# A minibinder against an archaeal AAA+ ATPase domain

The target was an AAA+ ATPase domain-containing protein from *Pyrodictium delaneyi*.

Target sequence: MQAAAAETAALEIRSARLRWVRPLHQINIVGVMGAGKTTLLMKLWALFKRNHRPATSIYFQFERDLLDEFWEAVKSIETPYAYVAIDDISFALSRGDREFLHSLTKIRHLNRRVKKWVVATAMHYGKATLPFLRQSHTKVLLSLVEPEEIESLRWSFTVQALWDYYYVYVSDPLGHWALFNWLGQIFITRIHKPRRVRCWDIVVNGPECV

Starting binder, 72 residues: MTVKEIILEILEELEDNIPLFIMAKYFFQIFGDDEEVIEKLYKKYKKTDGDEDKISDVFLESFMDFIYKNHV

A model of the two together, with the target as the first chain:
């Protein structure tokens, strides 16, 4: 009661600053193995789909040998809304596949029938991902952040949010907690398994359903 | 109920569950003056009946629905 009353009285409300609609939104999910990255990819698809109709999803566990199949799937979309989920993209980053990453920024040029793109990537947390996170406007962290790591992450998330996330994580380490920075809006929530099985529309590589 | 009254009720109910309390605090820092968002959240929150997983789902869903509606 006292904590809630103090927080309510001291609550500094910051209105969400709406950004103009953009034809391409990139979402970058970074976390450790088993943290719920694929579950989050699917939850974001479900929420995108309920707000954008008709829409098509593509799921692609990154594999260099299947890039031609991936690009053909992208070109095949006939709906005005598209959600492209790319899992395990860390191998592209570590192998220097900069051409693929660059091509993702130009995905809207490959298929003009699509009016709005979401490209959601999931990757392993590590030193190679820190510069990528710094340049990213929408990002999600699913990993314990040790206190000594906070300084390297402070401009991707606020220092206060990183400490609050650390506290949440150590309080419930099996809870699959995620830290969001969505266009400057900081949020913390749990990513647990969905109650319903959901399936991608197009799968280039990986499991068809979650 | 006013927006402030809704926020206070939810925070009071969650104050002994540190992770959910912090989650709610960050949500209300973004949306605490948006009557439509808060009233929709409250309606769904009441249906959770204290279930921790349902509570986190309501907050994530409310956050994402706002984001996607404002970026269409």
């Amino acid at each position: 009661m006292q904590a809630a009353a103090a927080e309510t009285a001291a609550l500094e409300i910051r209105s969400a600053r709406l950004r103009w609609v953009r034809p391409l939104h990139q979402i970058n999910i970074v976390g450790v193995m088993g943290a719920g990255k694929t579950t989050l990819l699917m939850k974001l698809w479900a929420l995108f789909k309920r707000n954008h109709r008709p829409a098509t999803s593509i799921y692609f566990q990154f594999e260099r040998d299947l890039l031609d199949e991936f690009w053909e799937a992208v070109k095949s979309i006939e709906t005005p809304y598209a959600y492209v989920a790319i899992d395990d993209i860390s191998f592209a980053l570590s192998r220097g596949d900069r051409e693929f990453l660059h091509s993702l920024t130009k995905i809207r040029h490959l298929n003009r029938r699509v009016k709005k793109w979401v490209v959601a990537t999931a990757m392993h947390y590590g030193k190679a991902t820190l510069p990528f996170l710094r340049q990213s406007h929408t990002k999600v962290l699913l990993s314990l952040v040790e206190p000594e790591e906070i300084e390297s992450l402070r401009w991707s998330f606020t220092v206060q949010a990183l400490w609050d996330y650390y506290y949440v994580y150590v309080s419930d380490p099996l809870g699959h907690w995620a830290l969001f920075n969505w266009l400057g809006q900081i949020f913390i929530t749990r990513i647990h398994k969905p109650r319903r099985v959901r399936c991608w529309d197009i799968v280039v590589n990986g499991p068809e359903c979650v | 109920m006013t927006v402030k009254e809704i926020i206070l009720e939810i925070l009071e109910e969650l104050e002994d569950n540190i992770p959910l309390f912090i989650m709610a605090k960050y949500f209300f820092q973004i949306f605490g003056d948006d009557e439509e968002v808060i009233e929709k959240l409250y309606k769904k929150y009441k249906k959770t009946d204290g279930d921790e997983d349902k509570i986190s789902d309501v907050f994530l869903e409310s956050f994402m629905d706002f984001i996607y509606k404002n970026h269409v």

The binder sat on the target through three of its helices. Helix 1 lay against the target's N-terminal helix, helix 2 covered a largely hydrophobic patch including target V168, W177 and I188, and helix 4 reached target L47 and W182, with salt bridges alongside. Nothing was measured: all structures and binding effects here are computational predictions.

Residues belong to the binder unless marked as the target's. Each mutant was made from the running best, initially the starting design, and compared with it.

## 1. P19M + L20N

P19M + L20N, in helix 2, was expected to be a weaker binder. Methionine kept proline's contacts with target V168 and W177 and added S171 and D172, but asparagine only grazed the W177 ring that leucine had covered. A small polar group probably suited that aromatic surface poorly, although helix 1 also lost contacts.

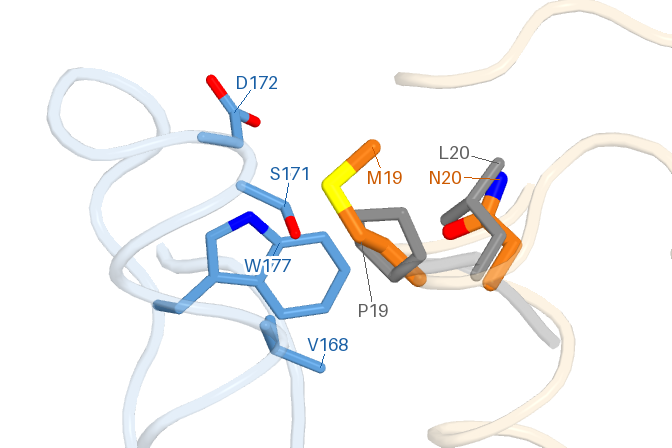
P19M + L20N beside target V168, S171, D172 and W177, with old side chains gray, new ones orange and target residues blue. Dashes in these pictures mark polar contacts in a single prediction; the text goes by what most predictions agree on, which may be fewer bonds.

## 2. Q29Y + E61Y

Computed binding went down with Q29Y + E61Y. In helix 2, position 29 traded a backbone hydrogen bond with target R14 for contact with target L11. In helix 4, position 61 lost its salt bridge to target R50 and gained little. Either loss could have mattered.

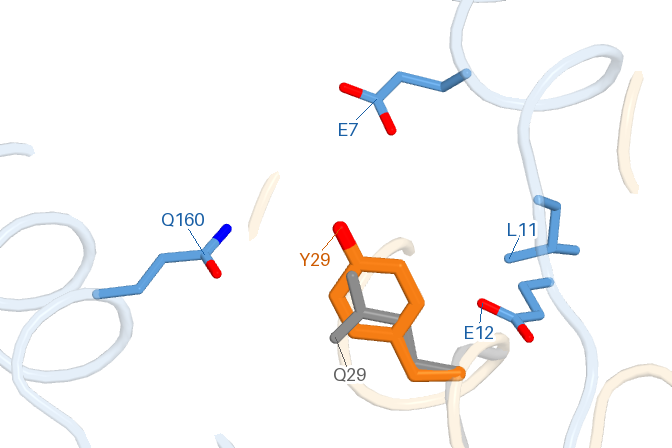
Q29Y with target E7, L11, E12 and Q160.

## 3. L20I + Y26F

L20I + Y26F, both in helix 2, was less likely to bind, by the model. Isoleucine still met target W177. Phenylalanine kept the ring contacts of Y26 but, lacking a hydroxyl, lost the hydrogen bonds to target D164 and the A161 backbone, a plausible cost.

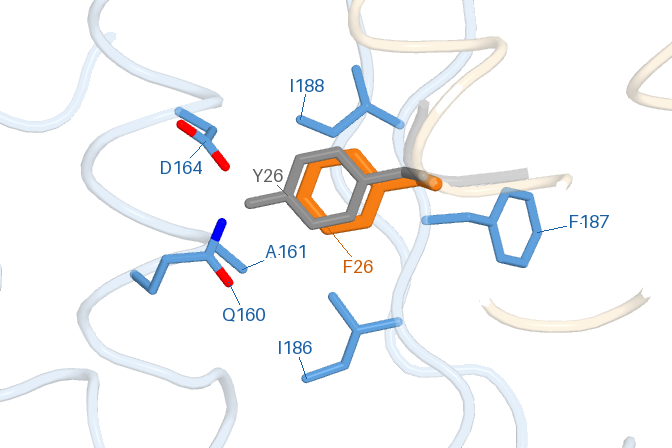
Y26F with target Q160, A161, D164, I186, F187 and I188.

## 4. K4P + L20V

K4P + L20V lowered computed binding. Proline in helix 1 sat closer against target T8, and valine still touched target W177, but E15 lost a hydrogen bond to the target A4 backbone. Proline may have disturbed the helix, or the shorter valine may have covered the tryptophan less well.

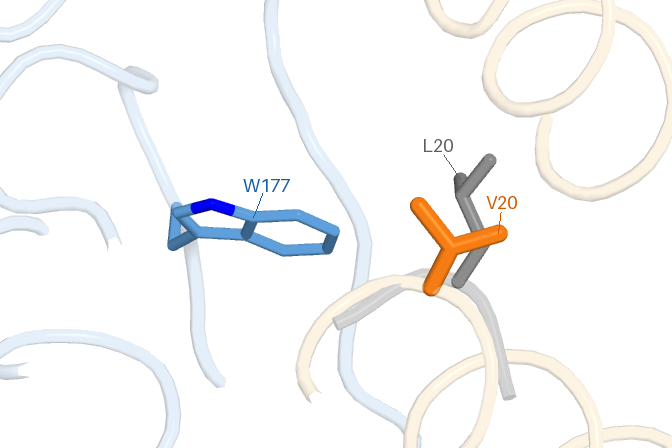
L20V beside target W177.

## 5. E15P + F63L

A weaker binder was expected from E15P + F63L. In helix 1, proline gave up glutamate's hydrogen bonds to the backbone of target M1 and A4. In helix 4, leucine retained target F187 but no longer reached W182. Both sites lost contacts, so neither could be singled out.

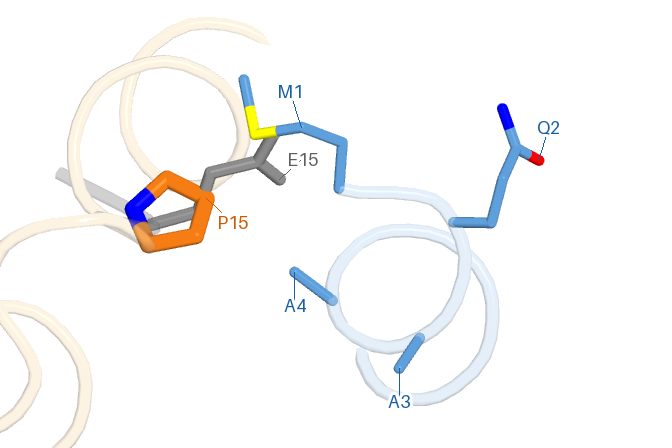
E15P with target M1, Q2, A3 and A4.

## 6. Q29V + E61R

Q29V + E61R was far less likely to bind, by the model. The mutant could not be placed reliably, leaving its contacts unknown. Arginine may have been repelled by target R50, the former partner of E61, while branched valine may have strained helix 2 where Q29 had bonded to target R14.

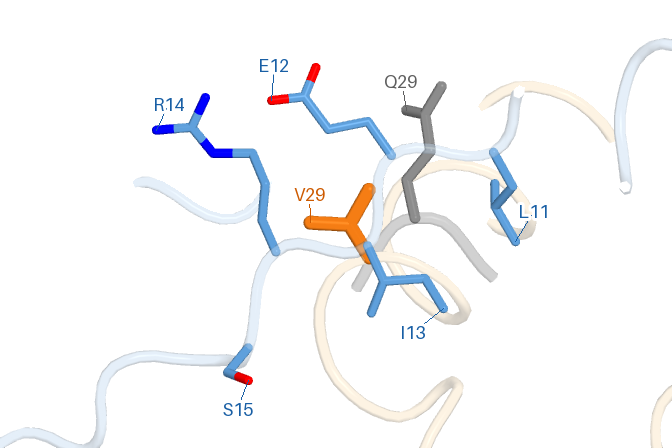
Q29V, laid onto the earlier design's pose, with target L11, E12, I13, R14 and S15.

## 7. F21Y + E61D

F21Y + E61D left computed binding about level, and the starting design remained the running best. Tyrosine in helix 2 lost contact with target A3 but hydrogen-bonded to target E7. The shorter aspartate dropped the salt bridge to target R50. Either that bridge was dispensable or the changes offset each other.

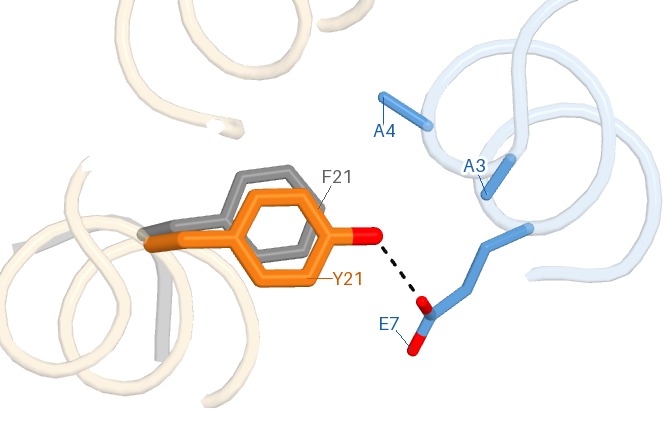
F21Y with target A3, A4 and E7.

## 8. Y26E + H71F

Computed binding fell sharply with Y26E + H71F. Glutamate found a salt bridge to target R14, but it gave up the tyrosine's contacts and placed negative charge near target D164, probably the main harm. In the C-terminal loop, phenylalanine lost a backbone hydrogen bond to target K116 and lay against target R19, W20 and L183.

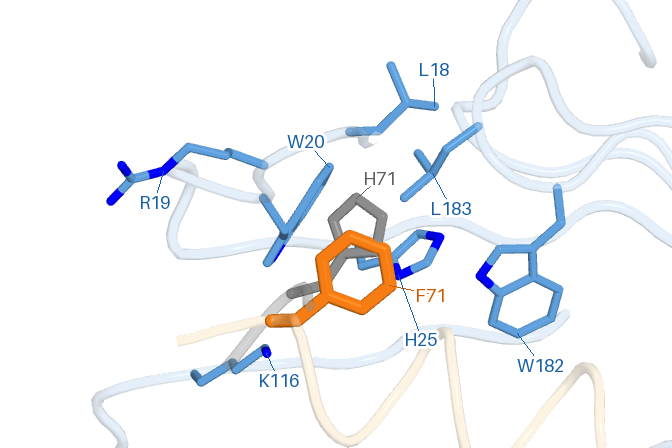
H71F with target L18, R19, W20, H25, K116, W182 and L183.

## 9. Y26D + E61D

Y26D + E61D was expected to be a much weaker binder. Again an acid replaced the ring beside target D164, and D61 made no lasting contact. Since E61D had been tolerated in mutant 7, the likely cause was Y26D, through lost packing and charge repulsion.

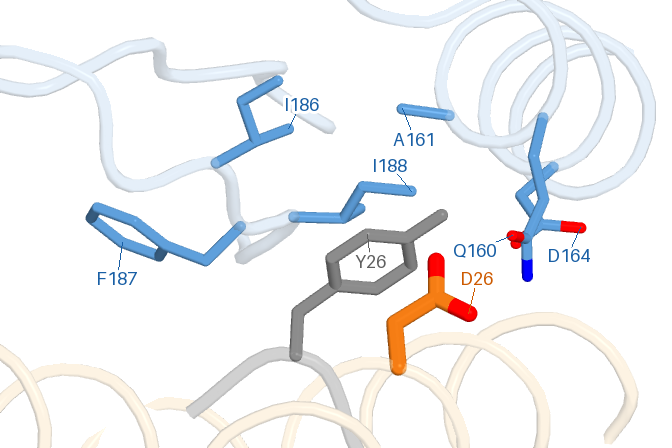
Y26D with target Q160, A161, D164, I186, F187 and I188.

## 10. L20F + M64V

Computed binding went up with L20F + M64V, which became the running best. Phenylalanine kept target W177 and extended to target R190, which also gained a salt bridge from E52. Valine in helix 4 held target L47 and W182 but released L44 and F180. A broad ring may have suited this surface better than the smaller residues tried at position 20, though neither replacement was tested alone.

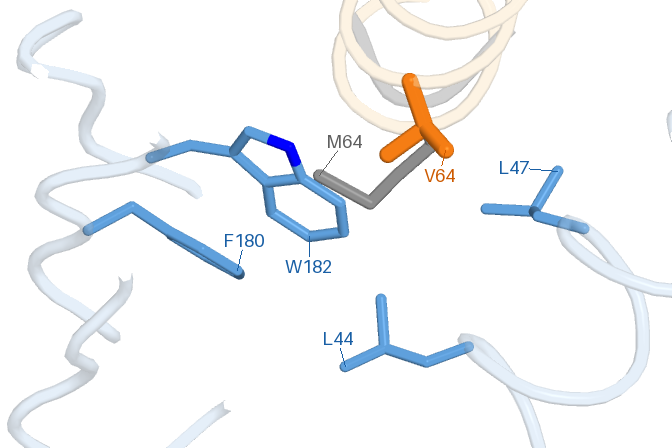
M64V with target L44, L47, F180 and W182.

## 11. I67G + H71F

With I67G + H71F, the mutant was about as likely to bind, by the model, and was not kept. Glycine in helix 4 gave up most of isoleucine's contact with target L18 and W182. Position 71 lost hydrogen bonds to the backbone of target L18 and R19, settling against target R22, L24 and H25 instead. The new contacts may have balanced the losses.

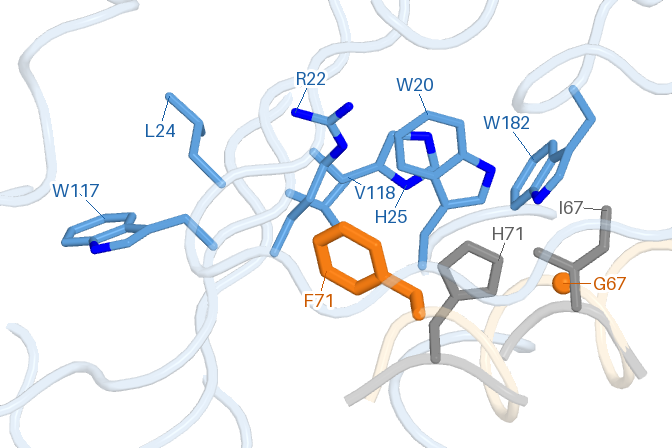
I67G + H71F, with the old binder laid onto the new pose, among target W20, R22, L24, H25, W117, V118 and W182.

## 12. K25I + D51T

K25I + D51T sent computed binding down steeply, and no trustworthy pose emerged. In the running best, K25 in helix 2 had only brushed target D164, and D51 in a loop had only brushed target R195. Both replacements removed a charge opposite to that neighbour's, but such faint contacts did not explain so large a drop.

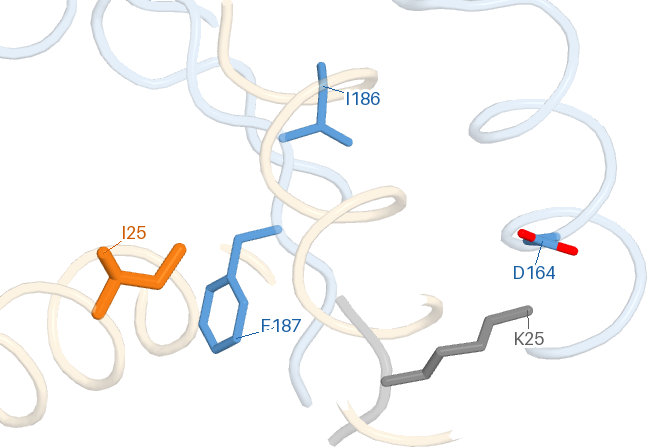
K25I, laid onto the earlier design's pose, with target D164, I186 and F187.

## 13. F27L + I67N

F27L + I67N was expected to be a stronger binder and became the running best. Leucine in helix 2 preserved the contact with target F187. Asparagine left target L18, stayed against W182 and added a hydrogen bond to Q185. An amide may have suited this partly polar site, but leucine or new helix 1 contacts with target T8 could also have contributed.

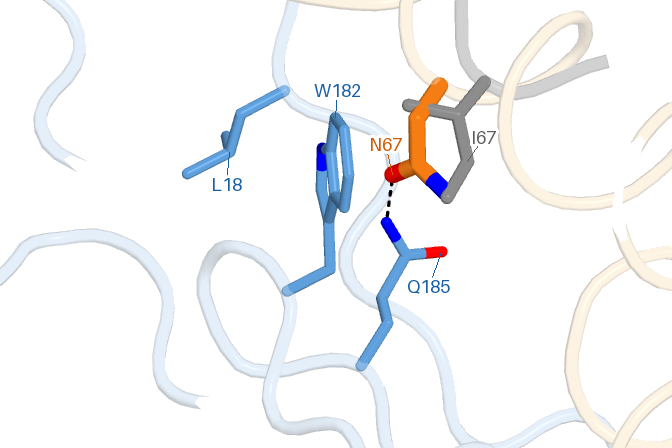
I67N with target L18, W182 and Q185.

## 14. E12A + K54E

Computed binding hardly moved with E12A + K54E, which was not carried forward. Alanine in helix 1 lost glutamate's contacts with target M1 and A4, while the charge reversal in helix 4 created a salt bridge to target R195. Loss and gain may have cancelled.

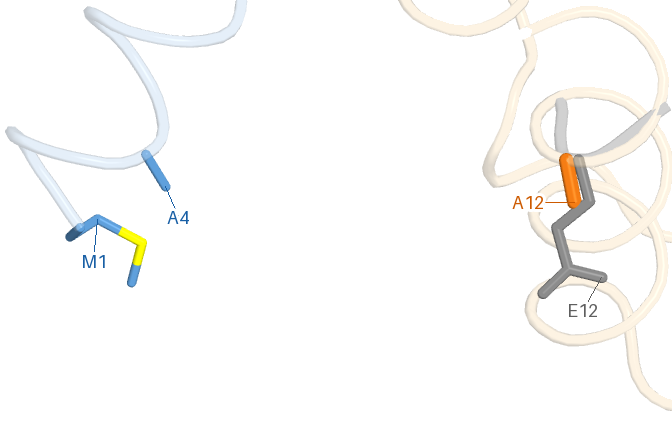
E12A with target M1 and A4.

## 15. E12Q + I22M

E12Q + I22M was expected to bind about as well as the running best, which stayed in place. Glutamine retained target A4 but not M1. Methionine in helix 2 kept target V168 and exchanged Y167 for D164. These similarly sized side chains apparently reshuffled contacts without net gain.

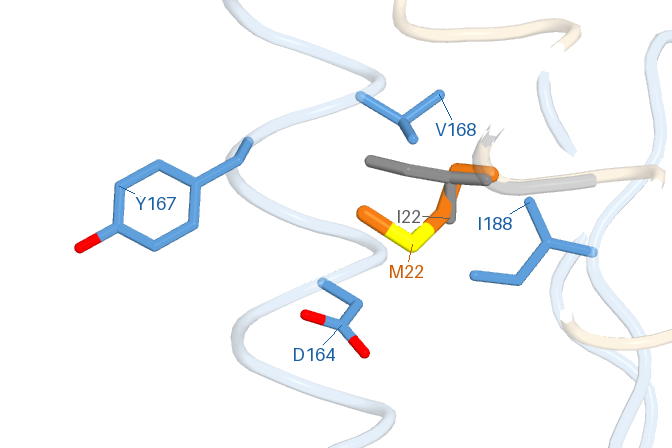
I22M with target D164, Y167, V168 and I188.

## What this target wants from a binder

The best design overall was mutant 13, carrying L20F + F27L + M64V + I67N. It had a confidently modelled interface and was more likely to bind than the start, by the model.

Final sequence: MTVKEIILEILEELEDNIPFFIMAKYLFQIFGDDEEVIEKLYKKYKKTDGDEDKISDVFLESFVDFNYKNHV

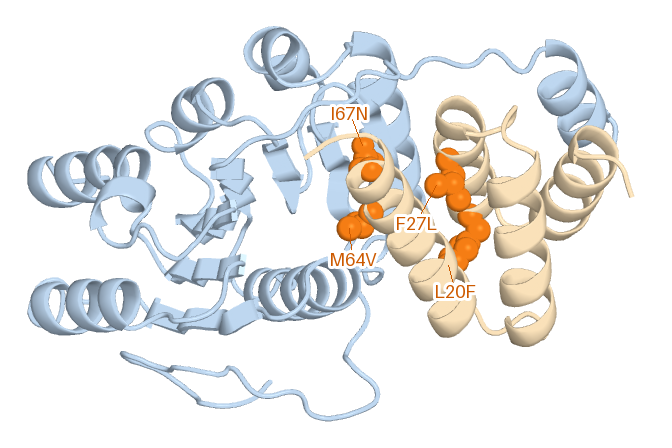
The whole final complex, target pale blue and binder pale orange, with side chains that differ from the start as orange spheres.

Since replacements came in pairs, single-position lessons remain inferences. In helix 2, the predictions favored an aromatic at 20 against target W177 and R190, a hydrophobe at 27 against target F187, and tyrosine at 26, with its ring on target I186 and I188 and its hydroxyl at D164. In helix 4, they favored F63 and a compact hydrophobe at 64 against target W182, and an amide at 67 near target Q185. Acids at 52, 53, 57, 61 and 65 complemented the target's basic residues, while E15 and Q29 hydrogen-bonded to its backbone. Positions 12 and 22 appeared more forgiving.

The predictions argued most clearly against acids at 26, and against the pairs Q29V + E61R and K25I + D51T. More tentatively, they disfavored prolines in helix 1 and asparagine, isoleucine or valine at 20.